# Mutating a nanobody against a bacterial PAS domain-containing protein

The target was a bacterial PAS domain-containing protein, or possibly one domain of it.

Target sequence: MSIVSRAIPAKYNGIERRGLMDALDASQSLVWFDGAGVIVDANANALRLFSYGDGDILRQDYFALCGSNSKRILADKREWARISAGDMCHTERSYTAQDGREVWSSVNFAALKNDDGSTRRVLAMFNDMGRFAWKPNDVRWGGY

Starting nanobody, numbered sequentially along the chain: EVQLVESGGGLVQAGGSLRLSCVASGITLSGSFLAWYRQPPGNERDWVATIFEGSLNYADSVKGRFTVSRDNAKNTLYLQMNSLEPEDTATYYCWDSDHKIWGQGTLVTVSS

Structure prediction before any mutation:
């Protein structure tokens, strides 16, 4: 049974909160964005997933990870506008690593606020879906 | 010779208003994903507002008080700041995400 999924907000003390953060850091590819989509932090898993060094990724934004070209940039900008407004919290699509490698991911987005109510972040949790990369032309599965 | 130039900063009393301008040269702002940032004294640069097409987004601390807008004919991005508070004191920067360029900044000081 998962206490986290049904947890009372004050369930975690400082030691348990650090342990949870360590577990997420070890198991997930995490990128933090500001509201304009500029990357403000990324964990080691995300650096490996996207083939970036620490300093290199902090100068990038969501659109760099999208590999936006003239054909896709409008759609990618509209996508980020929805994510940053909280109107969209999940996407499945290809992204582009620094070396040009295609990174097919299922991504969850969560809005985070500081304790003082200042500038919020958007946390993105990337799940590499490499073996499903055989979905040419972005065909929807399951016939929705 | 691509640049963004902010102006309109200055000293204002709490409760007052200012309108910041960011004029682009060498590039066109139309269609760009644009943002305002601010850097309080001794602190890091912080996101304030974003405009793209009809979509506007604001940091919680300025929502309801600040309005971002754009005049494509004048190639200018604006930030209307109302009900200013001392904590709004910062250097304000415009950012063009499409062209990856920052302005030089304009200082806003809000006195109590």
């Amino acid at each position: 049974m998962s206490i986290v999924s049904r947890a009372i907000p004050a369930k975690y003390n400082g030691i348990e909160r650090r342990g949870l953060m360590d577990a997420l850091d070890a198991s997930q590819s995490l990128v933090w964005f500001d509201g304009a989509g500029v990357i403000v932090d990324a964990n080691a898993n995300a650096l490996r997933l996207f083939s970036y060094g620490d300093g290199d990724i902090l100068r990038q934004d969501y659109f760099a990870l999208c590999g936006s070209n003239s054909k896709r940039i409008l759609a990618d900008k509209r996508e980020w506008a929805r994510i940053s407004a909280g109107d969209m919290c999940h996407t499945e699509r290809s992204y582009t690593a620094q070396d040009g490698r295609e990174v097919w991911s299922s991504v969850n987005f969560a809005a985070l606020k500081n304790d003082d109510g200042s500038t919020r972040r958007v946390l993105a949790m990337f799940n590499d879906m490499g073996r499903f990369a055989w979905k040419p032309n972005d065909v929807r599965w399951g016939g929705y | 010779e691509v640049q963004l130039v902010e102006s309109g900063g200055g000293l204002v009393q709490a409760g007052g208003s200012l309108r910041l301008s960011c004029v682009a040269s060498g590039i066109t702002l139309s269609g760009s994903f644009l943002a305002w940032y601010r850097q309080p004294p001794g602190n890091e640069r912080d996101w304030v507002a974003t405009i793209f097409e009809g979509s506007l987004n604001y940091a919680d601390s300025v929502k309801g008080r600040f309005t971002v807008s754009r005049d494509n004919a004048k190639n200018t991005l604006y930030l209307q700041m109302n009900s200013l508070e001392p904590e709004d004191t910062a250097t304000y920067y415009c950012w063009d995400s499409d062209h990856k360029i920052w302005g030089q900044g304009t200082l806003v000081t809000v006195s109590s």

Every binding outcome here was computed from predicted structures, and nothing was measured.

## W95N

The first mutant replaced W95 in the nanobody's CDR3 with the smaller, polar asparagine. The tryptophan had only grazed target V38. According to the structural model, W95N decreased binding relative to the starting design.

N95 made no consistent contact with the target, although nanobody T50 came to rest against target A36. The large ring may have supported neighboring binder residues, a role that its direct contacts would not reveal. The tryptophan was retained.

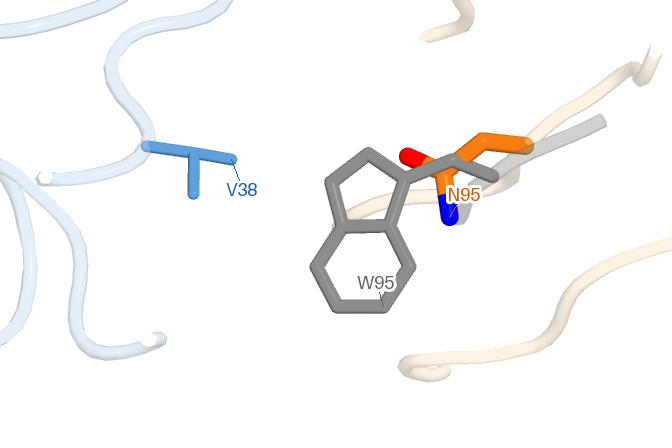
W95N near target V38, with the old side chain in gray, the new one in orange and the target's residues in blue. In every panel, a dashed line is a polar contact in that particular model; a bond that most other predictions lack is treated as absent in the text.

## F33H

In CDR1, F33 lay against target A36, F63, K77 and W80. This mutant put histidine there, keeping a ring but making it polar. The thing to know about F33H is that it was predicted to weaken the interaction greatly.

H33 still reached target A36 and F63, but no longer K77 or W80. A likely cost was placing ring nitrogens in a mostly nonpolar patch, with little to replace their hydrogen bonds to water. The mutation was dropped.

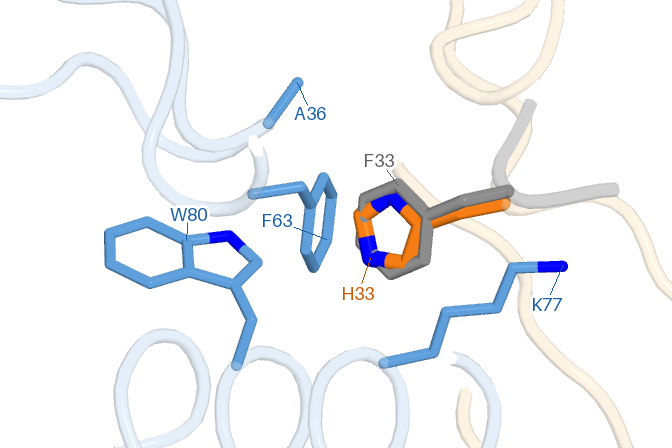
F33H among target A36, F63, K77 and W80.

## S97P

S97 in CDR3, which hydrogen-bonded to target D61, was changed to proline. Were S97P adopted, the model indicated, the target would be held more weakly.

P97 leaned on target F63, but the bond to D61 disappeared, as did a backbone hydrogen bond from nanobody G31 to target K77. Proline has no hydroxyl and restricts the backbone, so it may have both removed a polar contact and disturbed the nearby loops. The starting design remained the best so far.

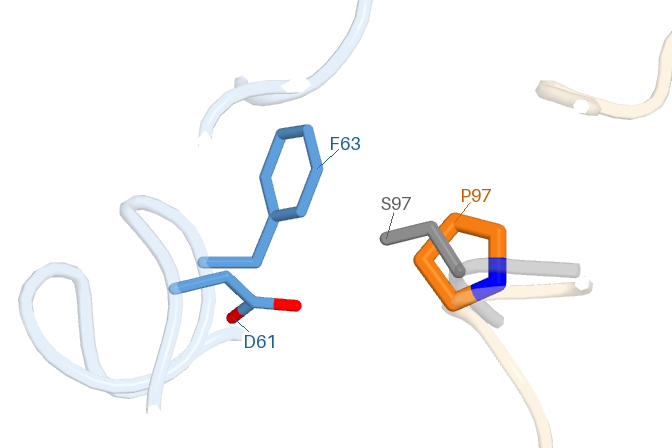
S97P beside target D61 and F63.

## E53R

E53 in CDR2 formed a salt bridge with R78, on a target helix. Mutation to arginine reversed its charge. According to the structural model, E53R decreased binding sharply.

The new side chain could not be placed reliably, so its contacts were unknown. Repulsion was a plausible cause, since a long, positive residue had been introduced next to the target's own arginine. Glutamate stayed.

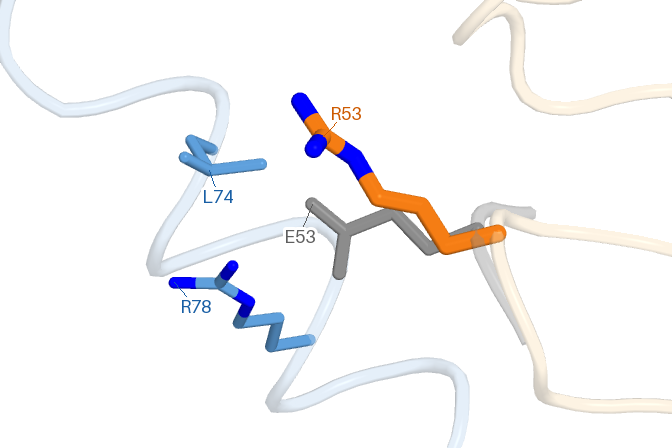
E53R with target L74 and R78.

## F33L

This mutant exchanged F33 in CDR1 for leucine, removing the aromatic ring that touched target A36, F63, K77 and W80. The thing to know about F33L is that it strengthened the modelled interaction.

L33 met target A36, F63 and K77, and nanobody T50 gained a hydrogen bond to the backbone of target G35. Both leucine and histidine gave up target W80, so that loss alone could not explain their opposite outcomes. Leucine probably suited the patch by remaining hydrophobic while letting its neighbors settle closer. F33L was carried forward in the best design so far.

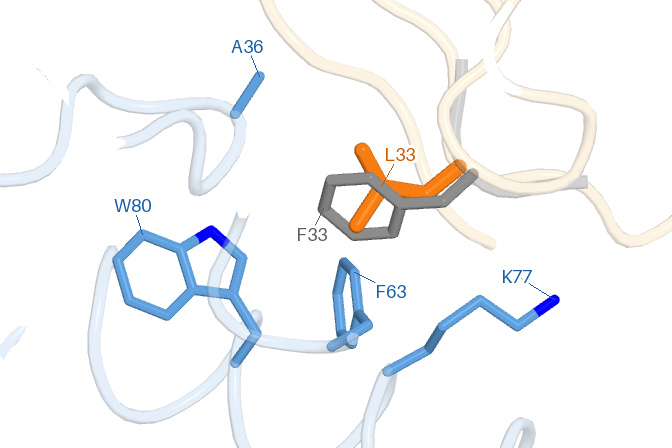
F33L among target A36, F63, K77 and W80.

## N57V

N57 in CDR2, hydrogen-bonded to the backbone of target S84, became valine. With N57V adopted, the target was expected to be held more tightly.

V57 nestled against S84 and A85 in a helical part of the target. These small residues may have offered a good seat for a compact, nonpolar side chain. A hydrogen bond can be worth little when water could satisfy the same groups, which might explain why the trade paid off. N57V joined F33L in the best design so far.

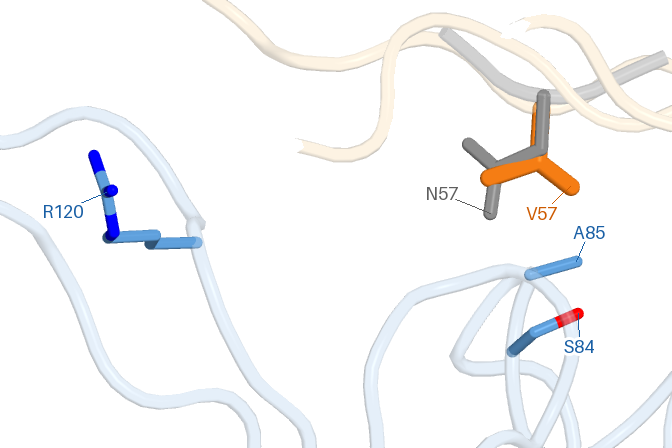
N57V with target S84, A85 and R120.

## T50L

T50 in CDR2 now hydrogen-bonded to the backbone of target G35, and this mutant substituted leucine. According to the structural model, T50L left binding essentially unaffected.

L50 only brushed target G35, A36 and W80. Nearby, nanobody L33 shifted from target A36 toward K77, while nanobody W47 picked up contact with A36. This rearranged packing may have offset the missing hydrogen bond. With no clear gain, threonine was kept.

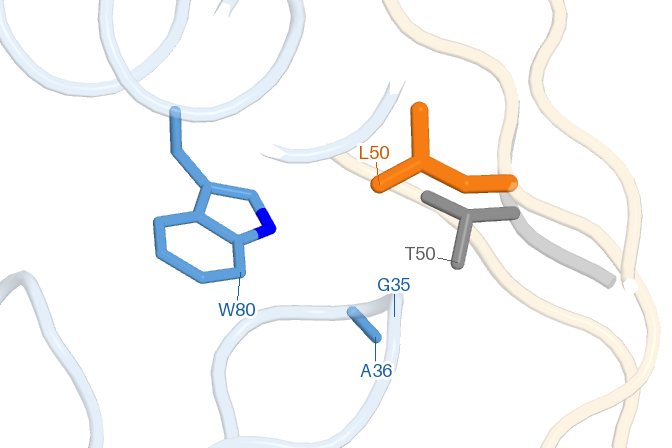
T50L near target G35, A36 and W80.

## E53Q

E53 in CDR2 both lay against target R78 and formed a salt bridge with it. Glutamine offered nearly the same shape without the charge. The thing to know about E53Q is that it weakened the predicted interaction.

Q53 still reached target R78, but through a hydrogen bond. In this design, a neutral partner apparently did not make up for the lost charge pair and packing. The mutation was not carried forward.

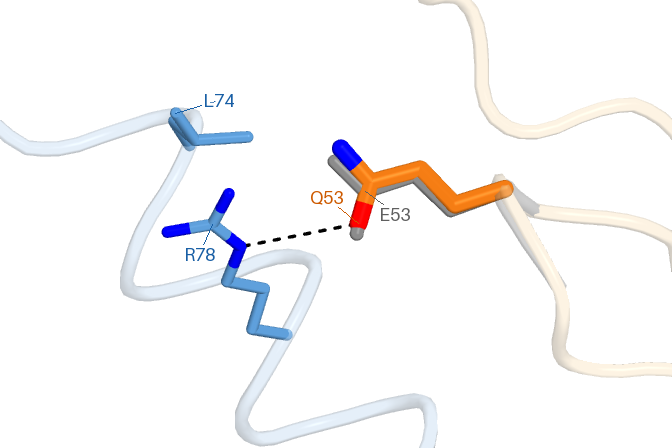
E53Q beside target L74 and R78.

## A35V

The nanobody's A35, in CDR1, made only glancing contact with target A36. Valine added two methyl groups. Had A35V been adopted, the target would have been held far more weakly, by the model's estimate.

V35 itself pressed against target A36, but nanobody L33 and Y37 both lost their packing there, and nanobody T50 lost its bond to target G35. The extra bulk probably propped this target loop away from the binder, so a new contact came at the expense of established ones. Alanine stayed.

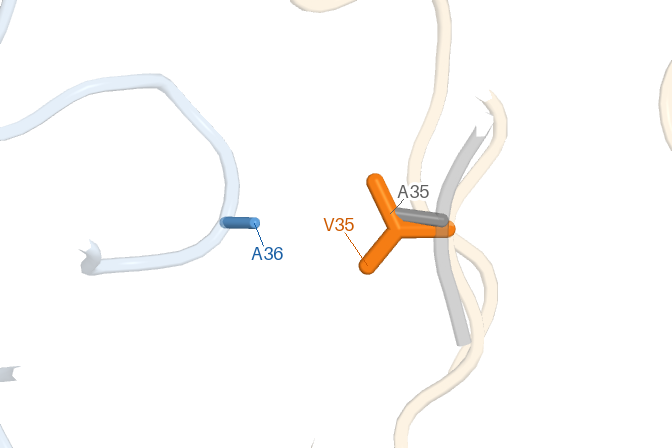
Nanobody mutation A35V opposite target A36.

## S32R

S32 in CDR1, which lightly touched target K77, was replaced with arginine. According to the structural model, S32R decreased binding.

R32 had no more contact with target K77 than serine did, and that lysine lost both its hydrogen bond with the nanobody's G31 backbone and its packing with nanobody D98. Added packing of nanobody L33 on K77, and of nanobody W95 on target A36 and V38, did not compensate. The larger residue may have unsettled the arrangement around the lysine. The mutation was set aside.

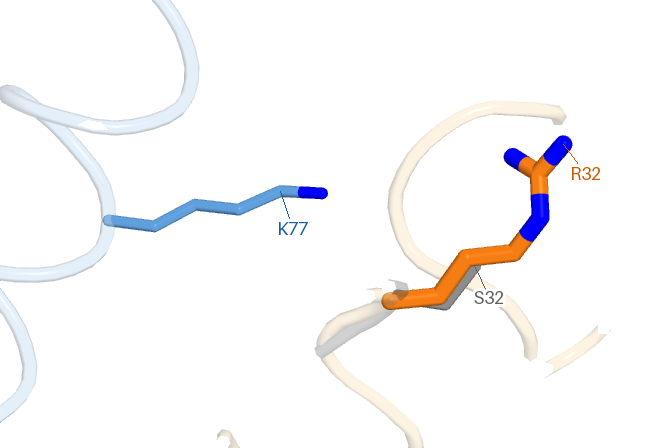
S32R next to target K77.

## S32T

The same CDR1 serine, at the fringe of target K77, was next changed to threonine, which keeps the hydroxyl and adds a methyl group. The thing to know about S32T is that it weakened the computed interaction.

T32 still only skimmed target K77. Nanobody W95 again gained contact with target A36 and V38, and nanobody D98 again stopped packing against K77. Because a neutral and a charged replacement shared this pattern, added bulk seemed a likelier cause than charge alone. Serine was retained.

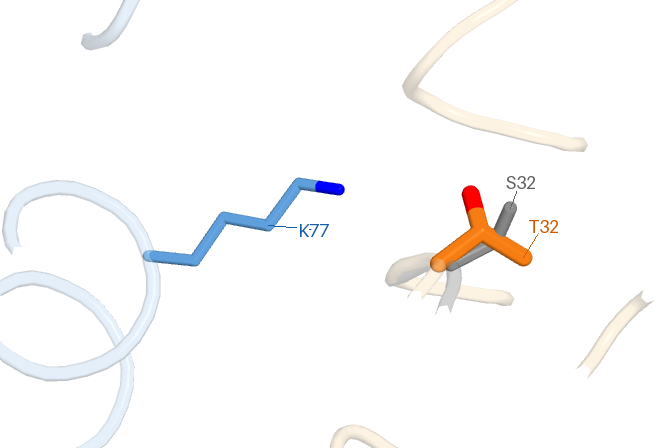
S32T next to target K77.

## F52Y

F52 in CDR2 rested on target K77 and R78. Tyrosine added a hydroxyl to the tip of its ring. Were F52Y adopted, the target was predicted to be held more weakly.

Y52 kept the same partners, while nanobody V57 lost touch with target A85. The hydroxyl may have nudged CDR2 or been costly to bury, but the contacts did not settle the cause. Phenylalanine stayed.

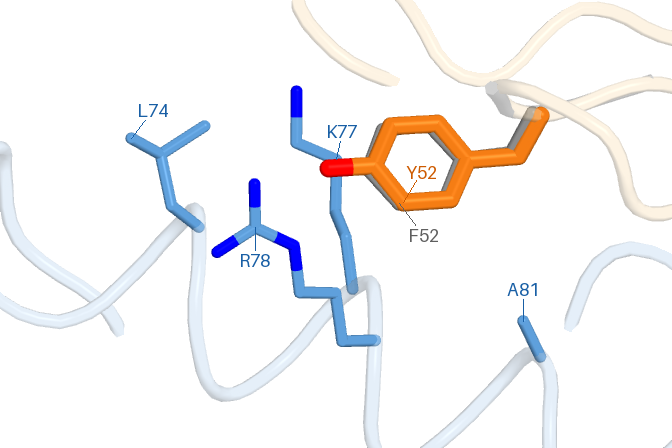
F52Y with target L74, K77, R78 and A81.

## V57D

V57 in CDR2, seated against target S84 and A85, was mutated to negatively charged aspartate. According to the structural model, V57D reduced binding to the target.

D57 left that seat and made only faint contact with target G35 and T119. With both asparagine and aspartate faring worse than valine, the site appeared to prefer nonpolar packing to a polar group of similar size. Valine was kept.

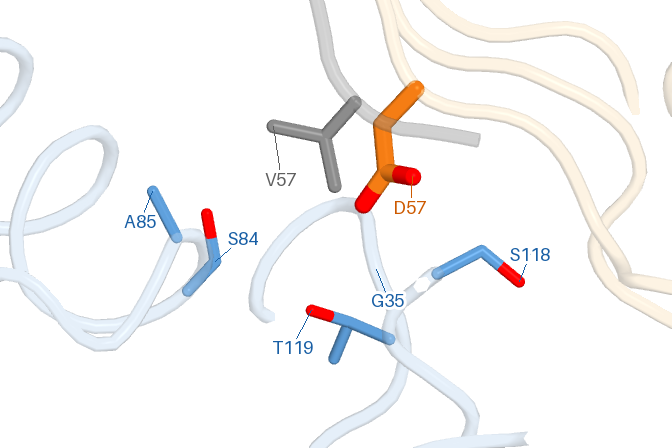
V57D among target G35, S84, A85, S118 and T119.

## L29F

L29 in CDR1 had no lasting contact with the target, and this mutant enlarged it to phenylalanine. The thing to know about L29F is that it left the predicted interaction about where it was.

F29 did not engage the target either, which probably explained the tolerance. Nanobody V57 lost its contact with target A85 here too, suggesting that this loss alone had not accounted for the F52Y result. The best design so far was unchanged.

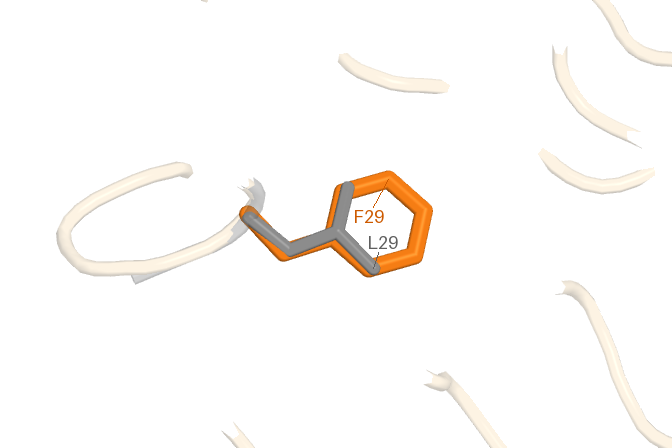
L29F, with no target residue close enough to be drawn.

## A59V

A59 in CDR2, also without a consistent target contact, was enlarged to valine. With A59V adopted, the model indicated, the target would be held more tightly.

V59 reached S118 and T119 in a target loop. Nanobody D60 gained a backbone-to-backbone hydrogen bond with target G117, and nanobody W47 gained packing against target A36. The same substitution that had seemed to crowd nanobody position 35 probably filled empty space here. A59V was carried forward with F33L and N57V.

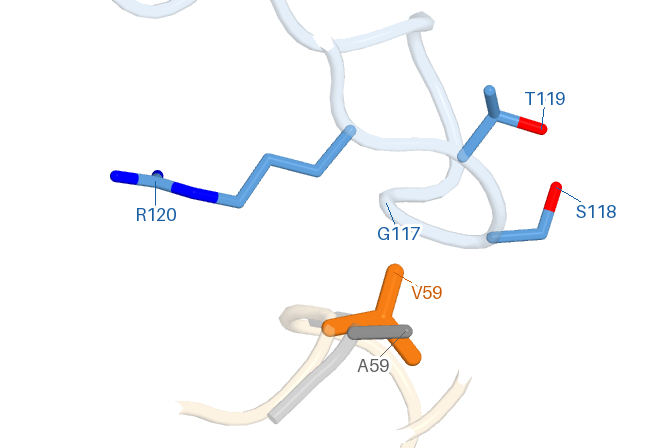
A59V beside target G117, S118, T119 and R120.

## A35K

This mutant placed a long, positively charged lysine at A35 in CDR1, where alanine just reached target A36. According to the structural model, A35K greatly decreased binding.

No dependable placement emerged for K35, so specific contacts could not be blamed. Taken with A35V, the result suggested too little room for a larger side chain, and burying a charge could have added to the cost. Alanine was retained.

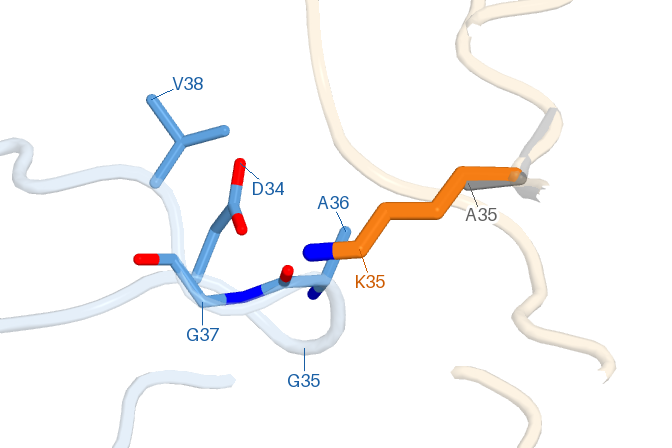
A35K laid onto the earlier design's pose, with target D34, G35, A36, G37 and V38.

## E53Q in the design carrying V59

Glutamine was tried again at E53 in CDR2, now with A59V present. The glutamate still lay against target R78 and formed a salt bridge with it. The thing to know about E53Q this time is that it left the modelled interaction roughly unchanged.

Q53 merely grazed target L74 and R78, so its own contacts did not explain why the earlier penalty had faded. Perhaps the added grip around nanobody V59 made the salt bridge less important, since a mutation's effect can depend on the rest of the design. Glutamate was kept.

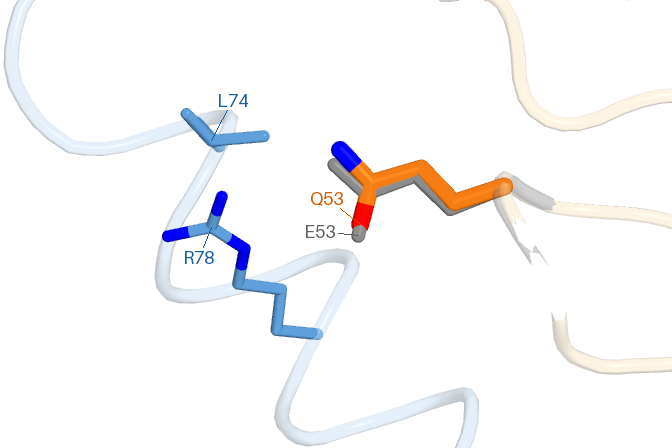
E53Q with target L74 and R78.

## The design with F33L, N57V and A59V

The best design overall combined F33L, N57V and A59V. It was predicted to bind far better than the starting nanobody, and its interface was modelled with confidence.

Final sequence: EVQLVESGGGLVQAGGSLRLSCVASGITLSGSLLAWYRQPPGNERDWVATIFEGSLVYVDSVKGRFTVSRDNAKNTLYLQMNSLEPEDTATYYCWDSDHKIWGQGTLVTVSS

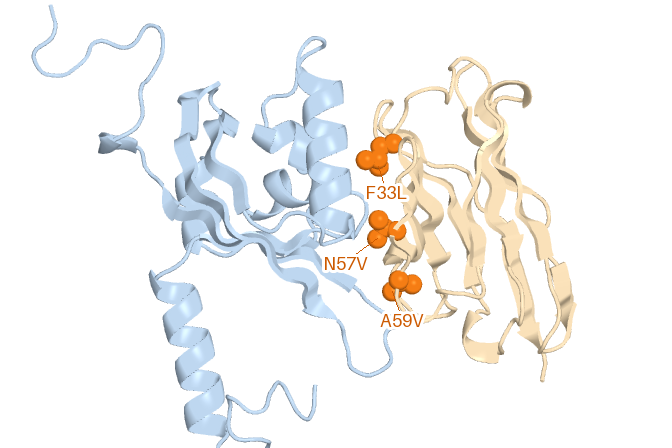
The whole final complex, with the target in pale blue, the nanobody in pale orange and the side chains changed by F33L, N57V and A59V as orange spheres.

## What this target wants from a binder

The predictions favored nonpolar side chains sized to their sites: leucine at nanobody position 33 against target A36 and F63, valine at 57 against target S84 and A85, and valine at 59 against target S118 and T119. Facing the target's helical K77 and R78, they favored phenylalanine at 52 and glutamate at 53, although glutamine did about as well once V59 was present.

Other nanobody residues carried the rest of the modelled interface, though most were never varied. Y37, W47 and T50 held the target loop from D34 to A36, G31 bonded to target K77, and the backbones of D60 and S61 bonded to target G117. Salt bridges joined nanobody D46, D60, D98 and K100 to target R121, K113, K77 and D61, respectively.

The predictions argued most strongly against enlarging the nanobody's A35, or placing histidine at 33 or arginine at 53. They also disfavored larger residues at 32, tyrosine at 52, aspartate at 57, asparagine at 95 and proline at 97. Overall, they favored adding hydrophobic contact where there appeared to be room, while staying small at nanobody positions 32 and 35, opposite target K77 and A36.